An aspartate in a surface loop marks this site on an SRPBCC domain-containing protein from Chitinophagaceae, with aromatic side chains and an arginine nearby. The binder is a 118-residue nanobody, numbered sequentially rather than by an antibody scheme. All structures and binding outcomes here are computed, and none is measured.

Target: MIVKTIFQEVIFNKVKASTLFELYTDPIQHEAATGAAAIISGRLGEPFNLYNGFCFGENIDLKVNQLIIQSWRTDGWPEGFDDSVVVIKLIEQDENTLLYLTHANVPSALAASLHNGWHQFYWNKWKAYLQIKNSSGT

Starting nanobody: QVQLQESGGGLVQAGGSLRLSCAASAAISGSNGVGWYRQAPGKERAAAAAANSRGRTAAADSVKGRFTISRDNAKNTVYLQMNSLKPEDTAVYYCAANKYYRPGEIYWGQGTQVTVSS

Predicted structure:
């Protein structure tokens, strides 16, 4: 069984860490930003179901506005593979926030698509959402 | 193409129970995530409960402990058991299932009305 780790660094200009943390852990904001329904909370040990059931797992650890660690898999996960682990770390730098993604224990066959999927279905969606929200003056 | 049809909605008094059913026109294998969503008057559609392909379930905070999602793969049917109903649960309830391994692409049902009176 061959697994890989995905590493990403993404900068969000003029965005607070609390904003990004809530985009992920608040189910209303999660859906507003991605366009897909989410069941998730900011509570330790709770199960989540994101992107209308495509992504699911449990919260392993959460540090408000700083760290999210989850067990994680998708529909169609290759048989015999354990859950992956998603780590999202948020670091404020000046007026910006740097997001570090470490997505470990990923079946090697899914690594490229999941790497692109984080950008396509989360970071790009978040950036577009936040630009519209800031433009409305609220 | 999969078609989903909800049934079991209706009028119920607060504190009561309902069981919603969602029949699929084609096999929804255990590899598809499924969910129940609701849209209350004047609000956006939001997830109420979901089950992944491994049988793990999740429920929104507003319904946790009261609503239970289940499925019967032999009958291609998804259920939502709704207990201890409140007027705030009044909504159109939609069944949903993922398209094959396509995030954000979903088969939706047509919806069934649930009305909870005080």
């Amino acid at each position: 069984m061959i697994v890989k780790t995905i590493f990403q660094e993404v900068i969000f200009n003029k965005v607070k860490a609390s904003t990004l943390f809530e985009l992920y852990t608040d189910p209303i904001q999660h859906e507003a930003a991605t366009g897909a329904a989410a069941i998730i909370s900011g509570r330790l040990g709770e199960p989540f179901n994101l992107y209308n059931g495509f992504c699911f797992g449990e919260n392993i650890d959460l540090k408000v506005n700083q760290l999210i660690i989850q067990s994680w898999r998708t529909d169609g996960w290759p048989e015999g593979f354990d859950d992956s682990v998603v780590v999202i770390k948020l670091i404020e730098q000046d007026e910006n926030t740097l997001l570090y993604l470490t997505h470990a224990n990923v079946p090697s066959a899914l690594a490229a698509s999941l790497h692109n999927g984080w950008h396509q279905f989360y970071w790009n969606k978040w950036k577009a959402y936040l630009q519209i929200k800031n433009s409305s003056g609220t | 193409q999969v078609q989903l049809q909800e049934s079991g909605g209706g009028l119920v008094q607060a504190g009561g129970s309902l069981r919603l059913s969602c029949a699929a026109s084609a096999a929804i294998s255990g590899s598809n995530g499924v969910g129940w969503y609701r849209q209350a008057p004047g609000k956006e559609r939001a997830a109420a409960a979901a089950a992944n392909s491994r049988g793990r379930t999740a429920a929104a905070d507003s319904v946790k402990g009261r609503f239970t999602i289940s499925r019967d793969n032999a009958k291609n049917t998804v259920y939502l058991q709704m207990n201890s109903l409140k007027p705030e649960d009044t909504a159109v309830y939609y069944c949903a299932a993922n398209k094959y391994y396509r995030p954000g692409e979903i088969y939706w049902g047509q919806g069934t009305q649930v009305t909870v009176s005080s």

That aspartate, target D75, initially hydrogen-bonds to binder G33 and N98. Binder P103 rests against target Y51, F54 and F121, while framework residues reach target A37, I39, R43 and E46. Each mutant is built on the incumbent, the best design so far, and compared with it.

S31L/G33D/S53G alters two serines that graze the target, both near D75, and a CDR1 glycine whose backbone bonds to D75. The mutant is predicted to engage the target far less tightly than the incumbent. No reliable pose emerges. Placing a carboxylate beside target D75 is a plausible cause, though the three mutations cannot be separated.

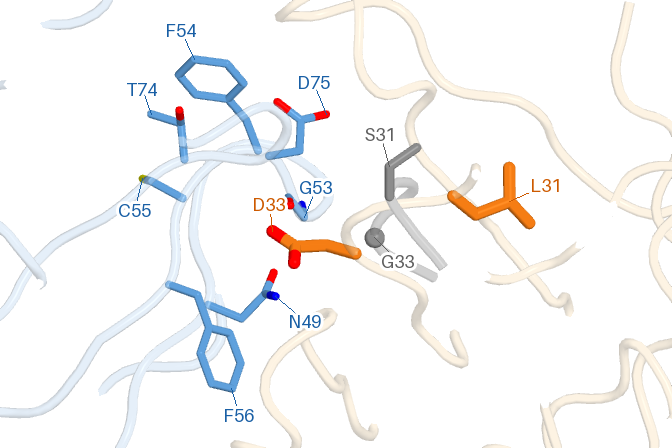
G33D and S31L near target G53, F54 and D75, with old side chains gray, new ones orange and target residues blue. In every panel, a dashed line is a polar contact in that particular model; the text goes by what most predictions agree on, which may be fewer bonds.

S53W/R56F/P103N replaces a CDR2 serine skimming target F56 and D75, the arginine paired with target D83, and the proline on the aromatic patch. Binding is expected to fall sharply, and the model cannot place the binder with confidence. Giving up a salt bridge and a nonpolar contact together may be too costly.

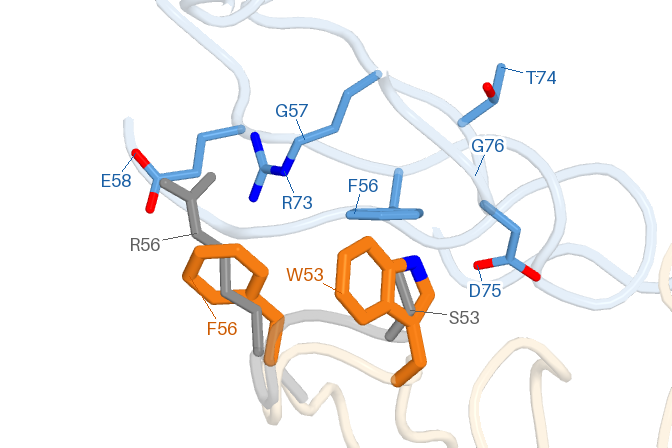
R56F and S53W near target F56, R73 and D75.

S31F/S53K/Y101M changes the two peripheral serines and a CDR3 tyrosine lying against target G76. The modelled interaction is much weaker than the incumbent's, with no dependable pose. Lysine could in principle complement target D75, but nothing here shows that it does, and the cause stays unresolved.

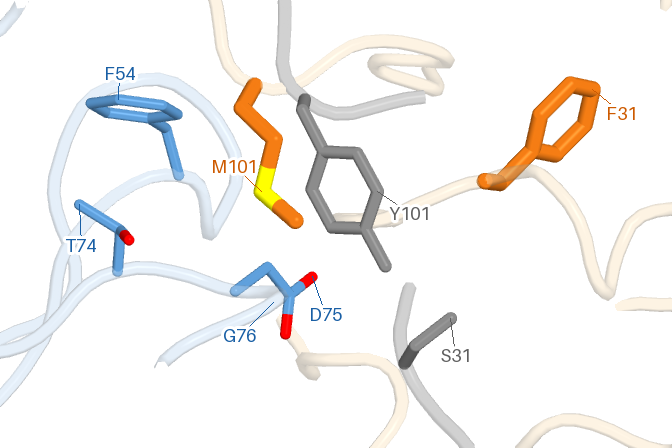
Y101M and S31F near target F54, D75 and G76.

N52L/N98K removes two binder asparagines: N52 touches target F56, and N98 hydrogen-bonds to target D75 and the backbone of target N52. Modelling suggests a large loss of affinity and leaves the pose uncertain. A long lysine probably cannot reproduce the bonding geometry of a short amide, although N52L may contribute too.

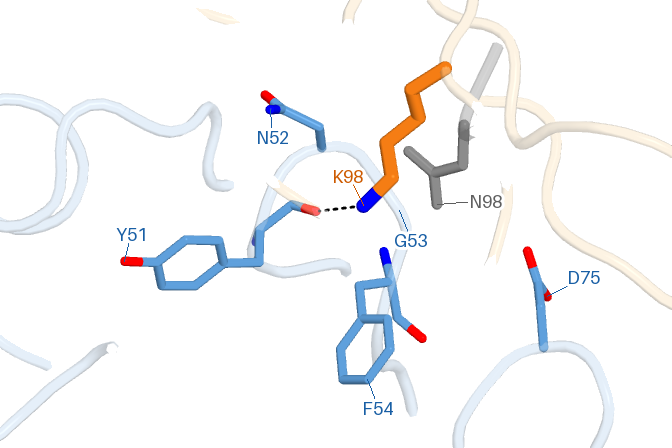
N98K near target N52, G53 and D75.

G33R/R54M changes the glycine bonded to target D75 and a CDR2 arginine pressed against the like-charged target R73. Per the model, recognition is probably severely impaired. No convincing complex forms. Methionine should ease the repulsion, so suspicion falls on fitting an arginine where glycine sat.

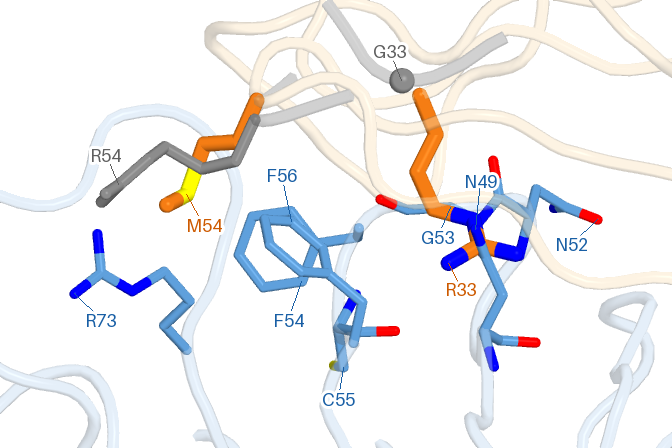
R54M and G33R laid onto the earlier design's pose, near target G53, F56 and R73.

S53Y/P103F puts aromatic rings in place of the serine beside target F56 and the proline touching target Y51, F54 and F121. The computed verdict is detrimental, and the binding mode is unsettled. Phenylalanine seems a natural partner for that patch, but proline's compact shape and backbone constraint may matter more. The tyrosine could also be responsible.

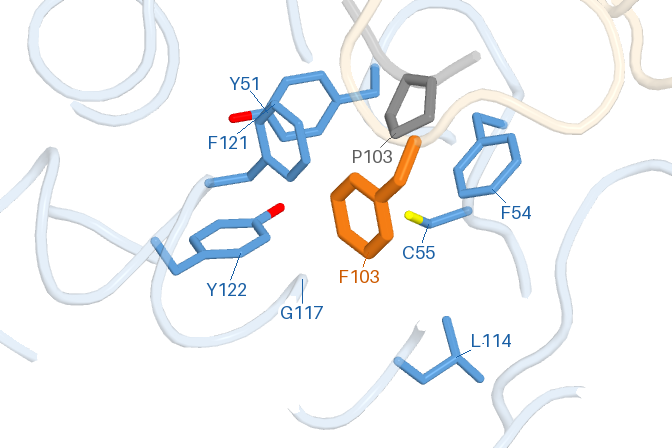
P103F near target Y51, F54 and F121.

N98Y/G104A alters the CDR3 asparagine bonded to target N52 and D75, along with a glycine brushing target Y51 and N52. This binder is predicted to hold the target far less tightly, without a trustworthy pose. Both mutations add bulk against the same target loop, which may have little room for it.

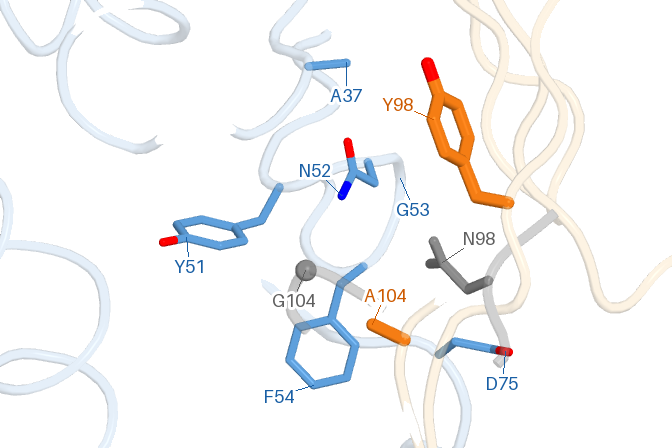
N98Y and G104A near target Y51, N52 and D75.

G33A adds a methyl group to the residue whose backbone bonds to target D75. Binding is expected to stay about level. The bond survives and the alanine touches target G53, suggesting room for a small side chain but little reward. The incumbent keeps its glycine.

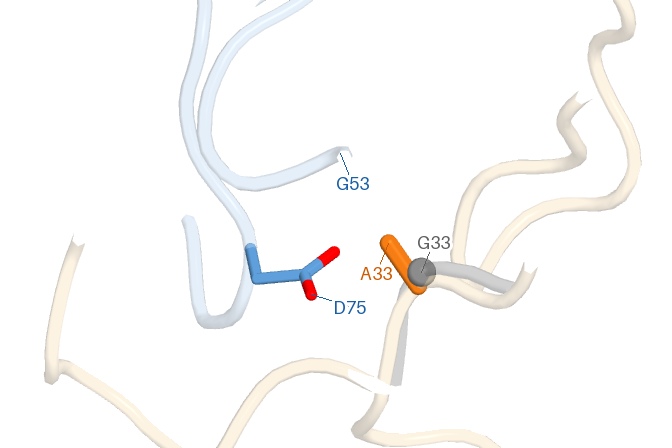
G33A beside target G53 and D75.

S31Y/N98V changes a serine at the edge of target D75 and G76, and the asparagine bridging target N52 and D75. The computed interaction is much weaker, and no firm pose is found. Valine is close to asparagine in size but has no side-chain hydrogen bonds to offer, which may explain the loss.

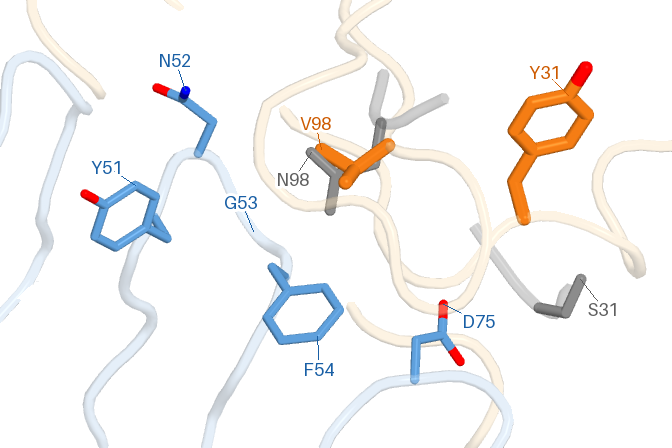
N98V and S31Y near target N52, G53 and D75.

N32K/N98T/I106F replaces a CDR1 asparagine barely reaching target D75, the bridging N98, and a CDR3 isoleucine resting on target N52. Modelling suggests that the binder loses affinity, and its placement is again doubtful. Every N98 replacement so far accompanies a predicted loss, even polar threonine. That points to a need for the amide, though none is tested alone.

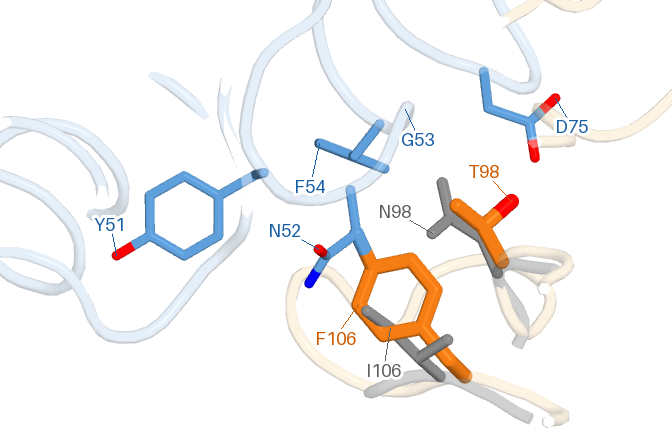
N98T and I106F near target Y51, N52 and D75.

R56Y/Y101W exchanges the arginine salt-bridged to target D83 and the tyrosine on target G76. The model indicates that recognition probably suffers, and it gives no credible pose. Tyrosine cannot replace the ion pair, and tryptophan may crowd the target loop. Either could account for the result.

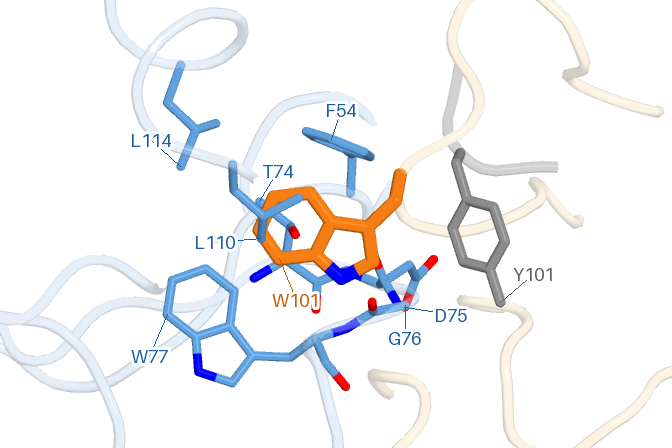
Y101W laid onto the earlier design's pose, near target D75, G76 and W77.

R54D reverses the charge of the CDR2 residue lying against target R73. The predicted verdict is strongly beneficial. Binder D54 now contacts target F56, as does binder R56, which also moves near target R73, and binder N98 settles against target N52. No salt bridge from D54 appears, so relief of repulsion is the likelier explanation. This mutant becomes the incumbent.

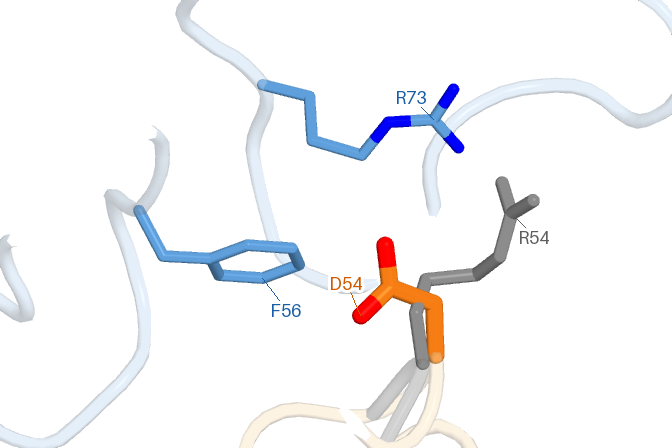
R54D beside target F56 and R73.

S53L/A59N/I106K changes a serine now hydrogen-bonded to target D75, an alanine grazing target I39, and the isoleucine on target N52. The mutant is predicted to bind far less tightly than the new incumbent. Binder L53 has no stable contact and N59 still only grazes, while K106 touches target N52 and bonds to its backbone. That new bond evidently does not compensate, perhaps for the lost link to D75.

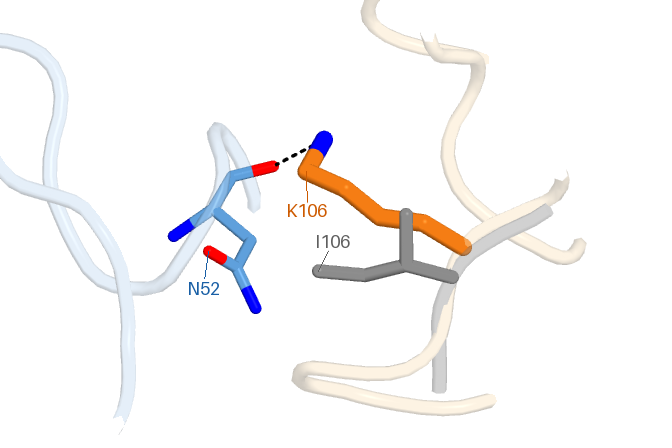
I106K beside target N52.

Y101G/I106D removes the CDR3 ring on target G76 and makes the neighbor of target N52 acidic. Binding is expected to increase. Binder D106 keeps the contact with target N52 and adds a hydrogen bond, while G101 only brushes target F54. Binder S53 packs against target D75, and P103 gains contact with target Y51. The new bond or a less crowded loop could be responsible, and both mutations are carried forward.

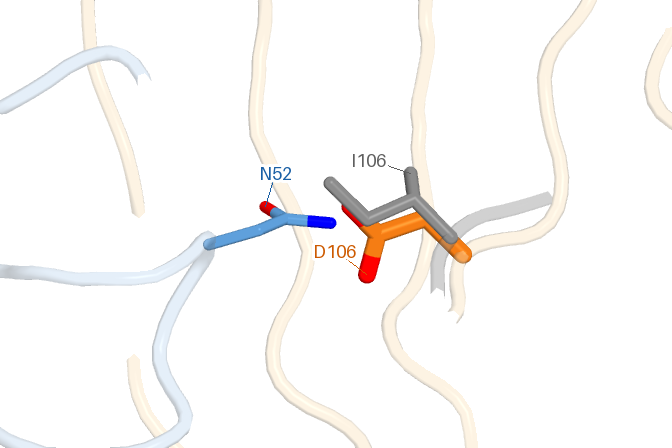
I106D beside target N52.

Y100P/R102K/D106A changes a tyrosine on target G76, an arginine skimming target F54, and the aspartate just bonded to target N52. The modelled interaction is stronger than the incumbent's. Binder P100 and K102 make only glancing contacts, and A106 still touches target N52, so the aspartate's bond is dispensable here. Hydrogen bonds appear elsewhere: binder N52 to target N49, binder N98 to the backbone of target G53, and binder G104 to target Y51, backbone to backbone. Binder Y37 and R56 lose packing on target N52 and F56, respectively. CDR3 may simply seat better, and all three mutations are kept.

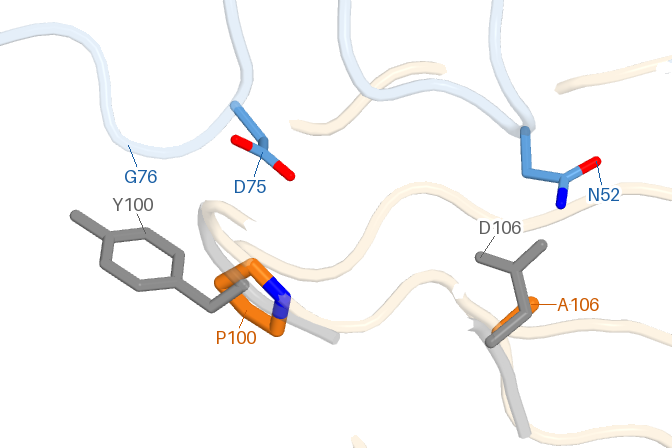
D106A and Y100P near target N52, D75 and G76.

N52W/D54K replaces two CDR2 residues touching target F56, the first also bonded to target N49. Modelling suggests a steep drop in affinity. The tryptophan spreads over target P47, N49 and F56 without that bond, and the lysine restores positive charge beside target R73. Binder Y37 loses its bond to target N52, and S53 its packing on target D75. Renewed repulsion fits the R54D result, though the bulky ring may share the blame.

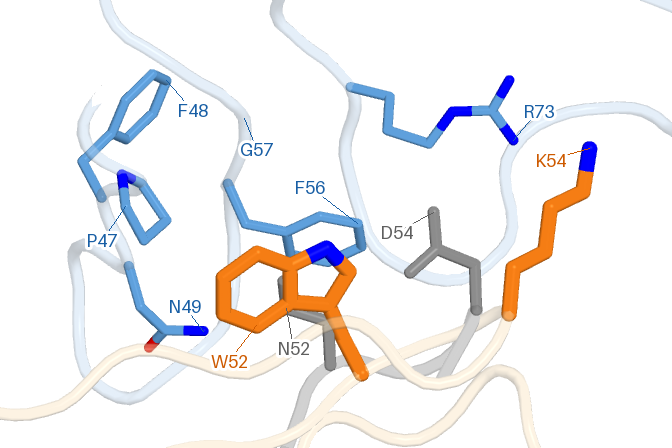
N52W and D54K near target P47, N49, F56 and R73.

G104R puts a long side chain on the glycine whose backbone bonds to target Y51 and N52. According to the model, recognition is probably greatly impaired. The arginine packs against target Y51 and F121, but both backbone bonds disappear, as do those from binder Y37 to target N52 and binder G101 to target D75. Binder S53 trades packing on D75 for a hydrogen bond. Glycine likely permits a close backbone approach that added packing cannot replace.

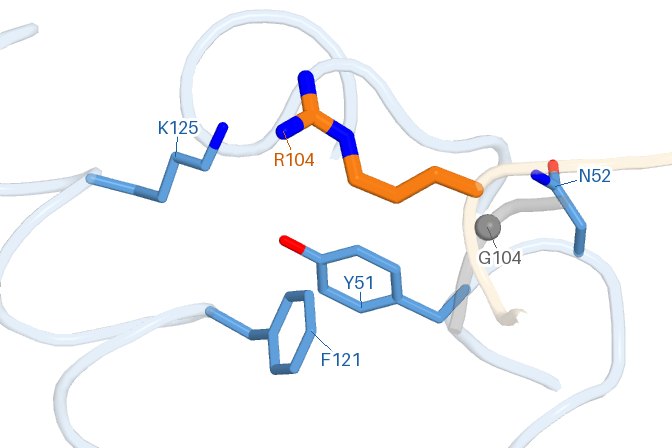
G104R near target Y51, N52 and F121.

S53V/D54L makes two CDR2 residues hydrophobic, the serine on target D75 and the aspartate on target F56. The computed verdict is inconsequential. Valine touches target F56 and D75, and leucine touches target F56 and R73. Binder R56 moves away from R73 and binder N98 packs on target N52, but bonds from binder N52 to target N49 and binder G104 to target N52 are lost. These shifts may cancel, and position 54 apparently need not be acidic. The incumbent stands.

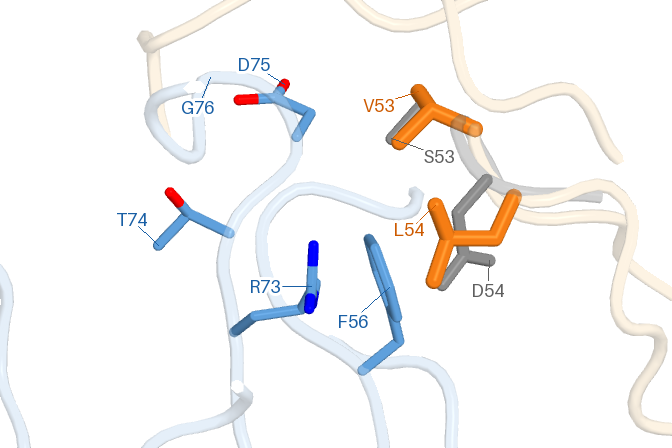
S53V and D54L near target F56, R73 and D75.

The best design overall carries R54D/Y100P/Y101G/R102K/I106A. It has a confidently modelled interface and is predicted to bind far better than the starting nanobody.

Final nanobody: QVQLQESGGGLVQAGGSLRLSCAASAAISGSNGVGWYRQAPGKERAAAAAANSDGRTAAADSVKGRFTISRDNAKNTVYLQMNSLKPEDTAVYYCAANKPGKPGEAYWGQGTQVTVSS

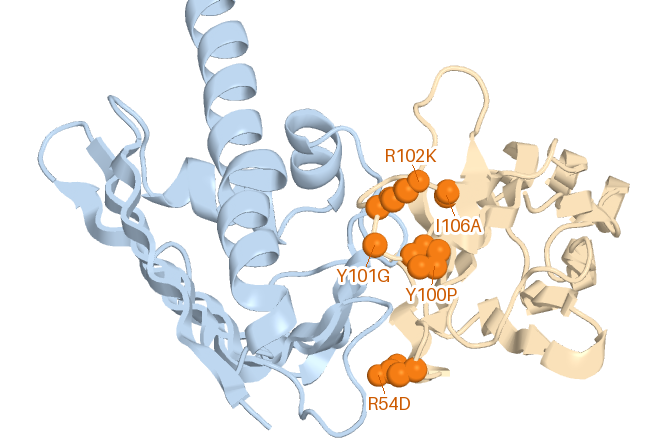
The final complex, with the target pale blue, the binder pale orange and side chains that differ from the start as orange spheres.

For this target, the predictions favor a close polar fit to the Y51–G53 loop and D75. In the binder, that means asparagine at 98 for hydrogen bonds, glycine at 104 for backbone pairing, and compact proline at 103 on the aromatic patch. Glycine or alanine suits position 33. The combination of P100, G101 and A106 is favored over the original larger residues, although their separate contributions are unknown.

In CDR2, the predictions favor aspartate at 54, with leucine tolerated alongside V53. The best design also retains binder N52 bonded to target N49 and binder R56 paired with target D83. Its framework supplies Y37 against target A37 and N52, A47 against target I39, and salt bridges from D61 and K64 to target R43 and E46, none of them probed by mutation. The predictions argue most clearly against positive charge at binder position 54, next to target R73, and against bulk at 104 that trades backbone hydrogen bonds for side-chain packing.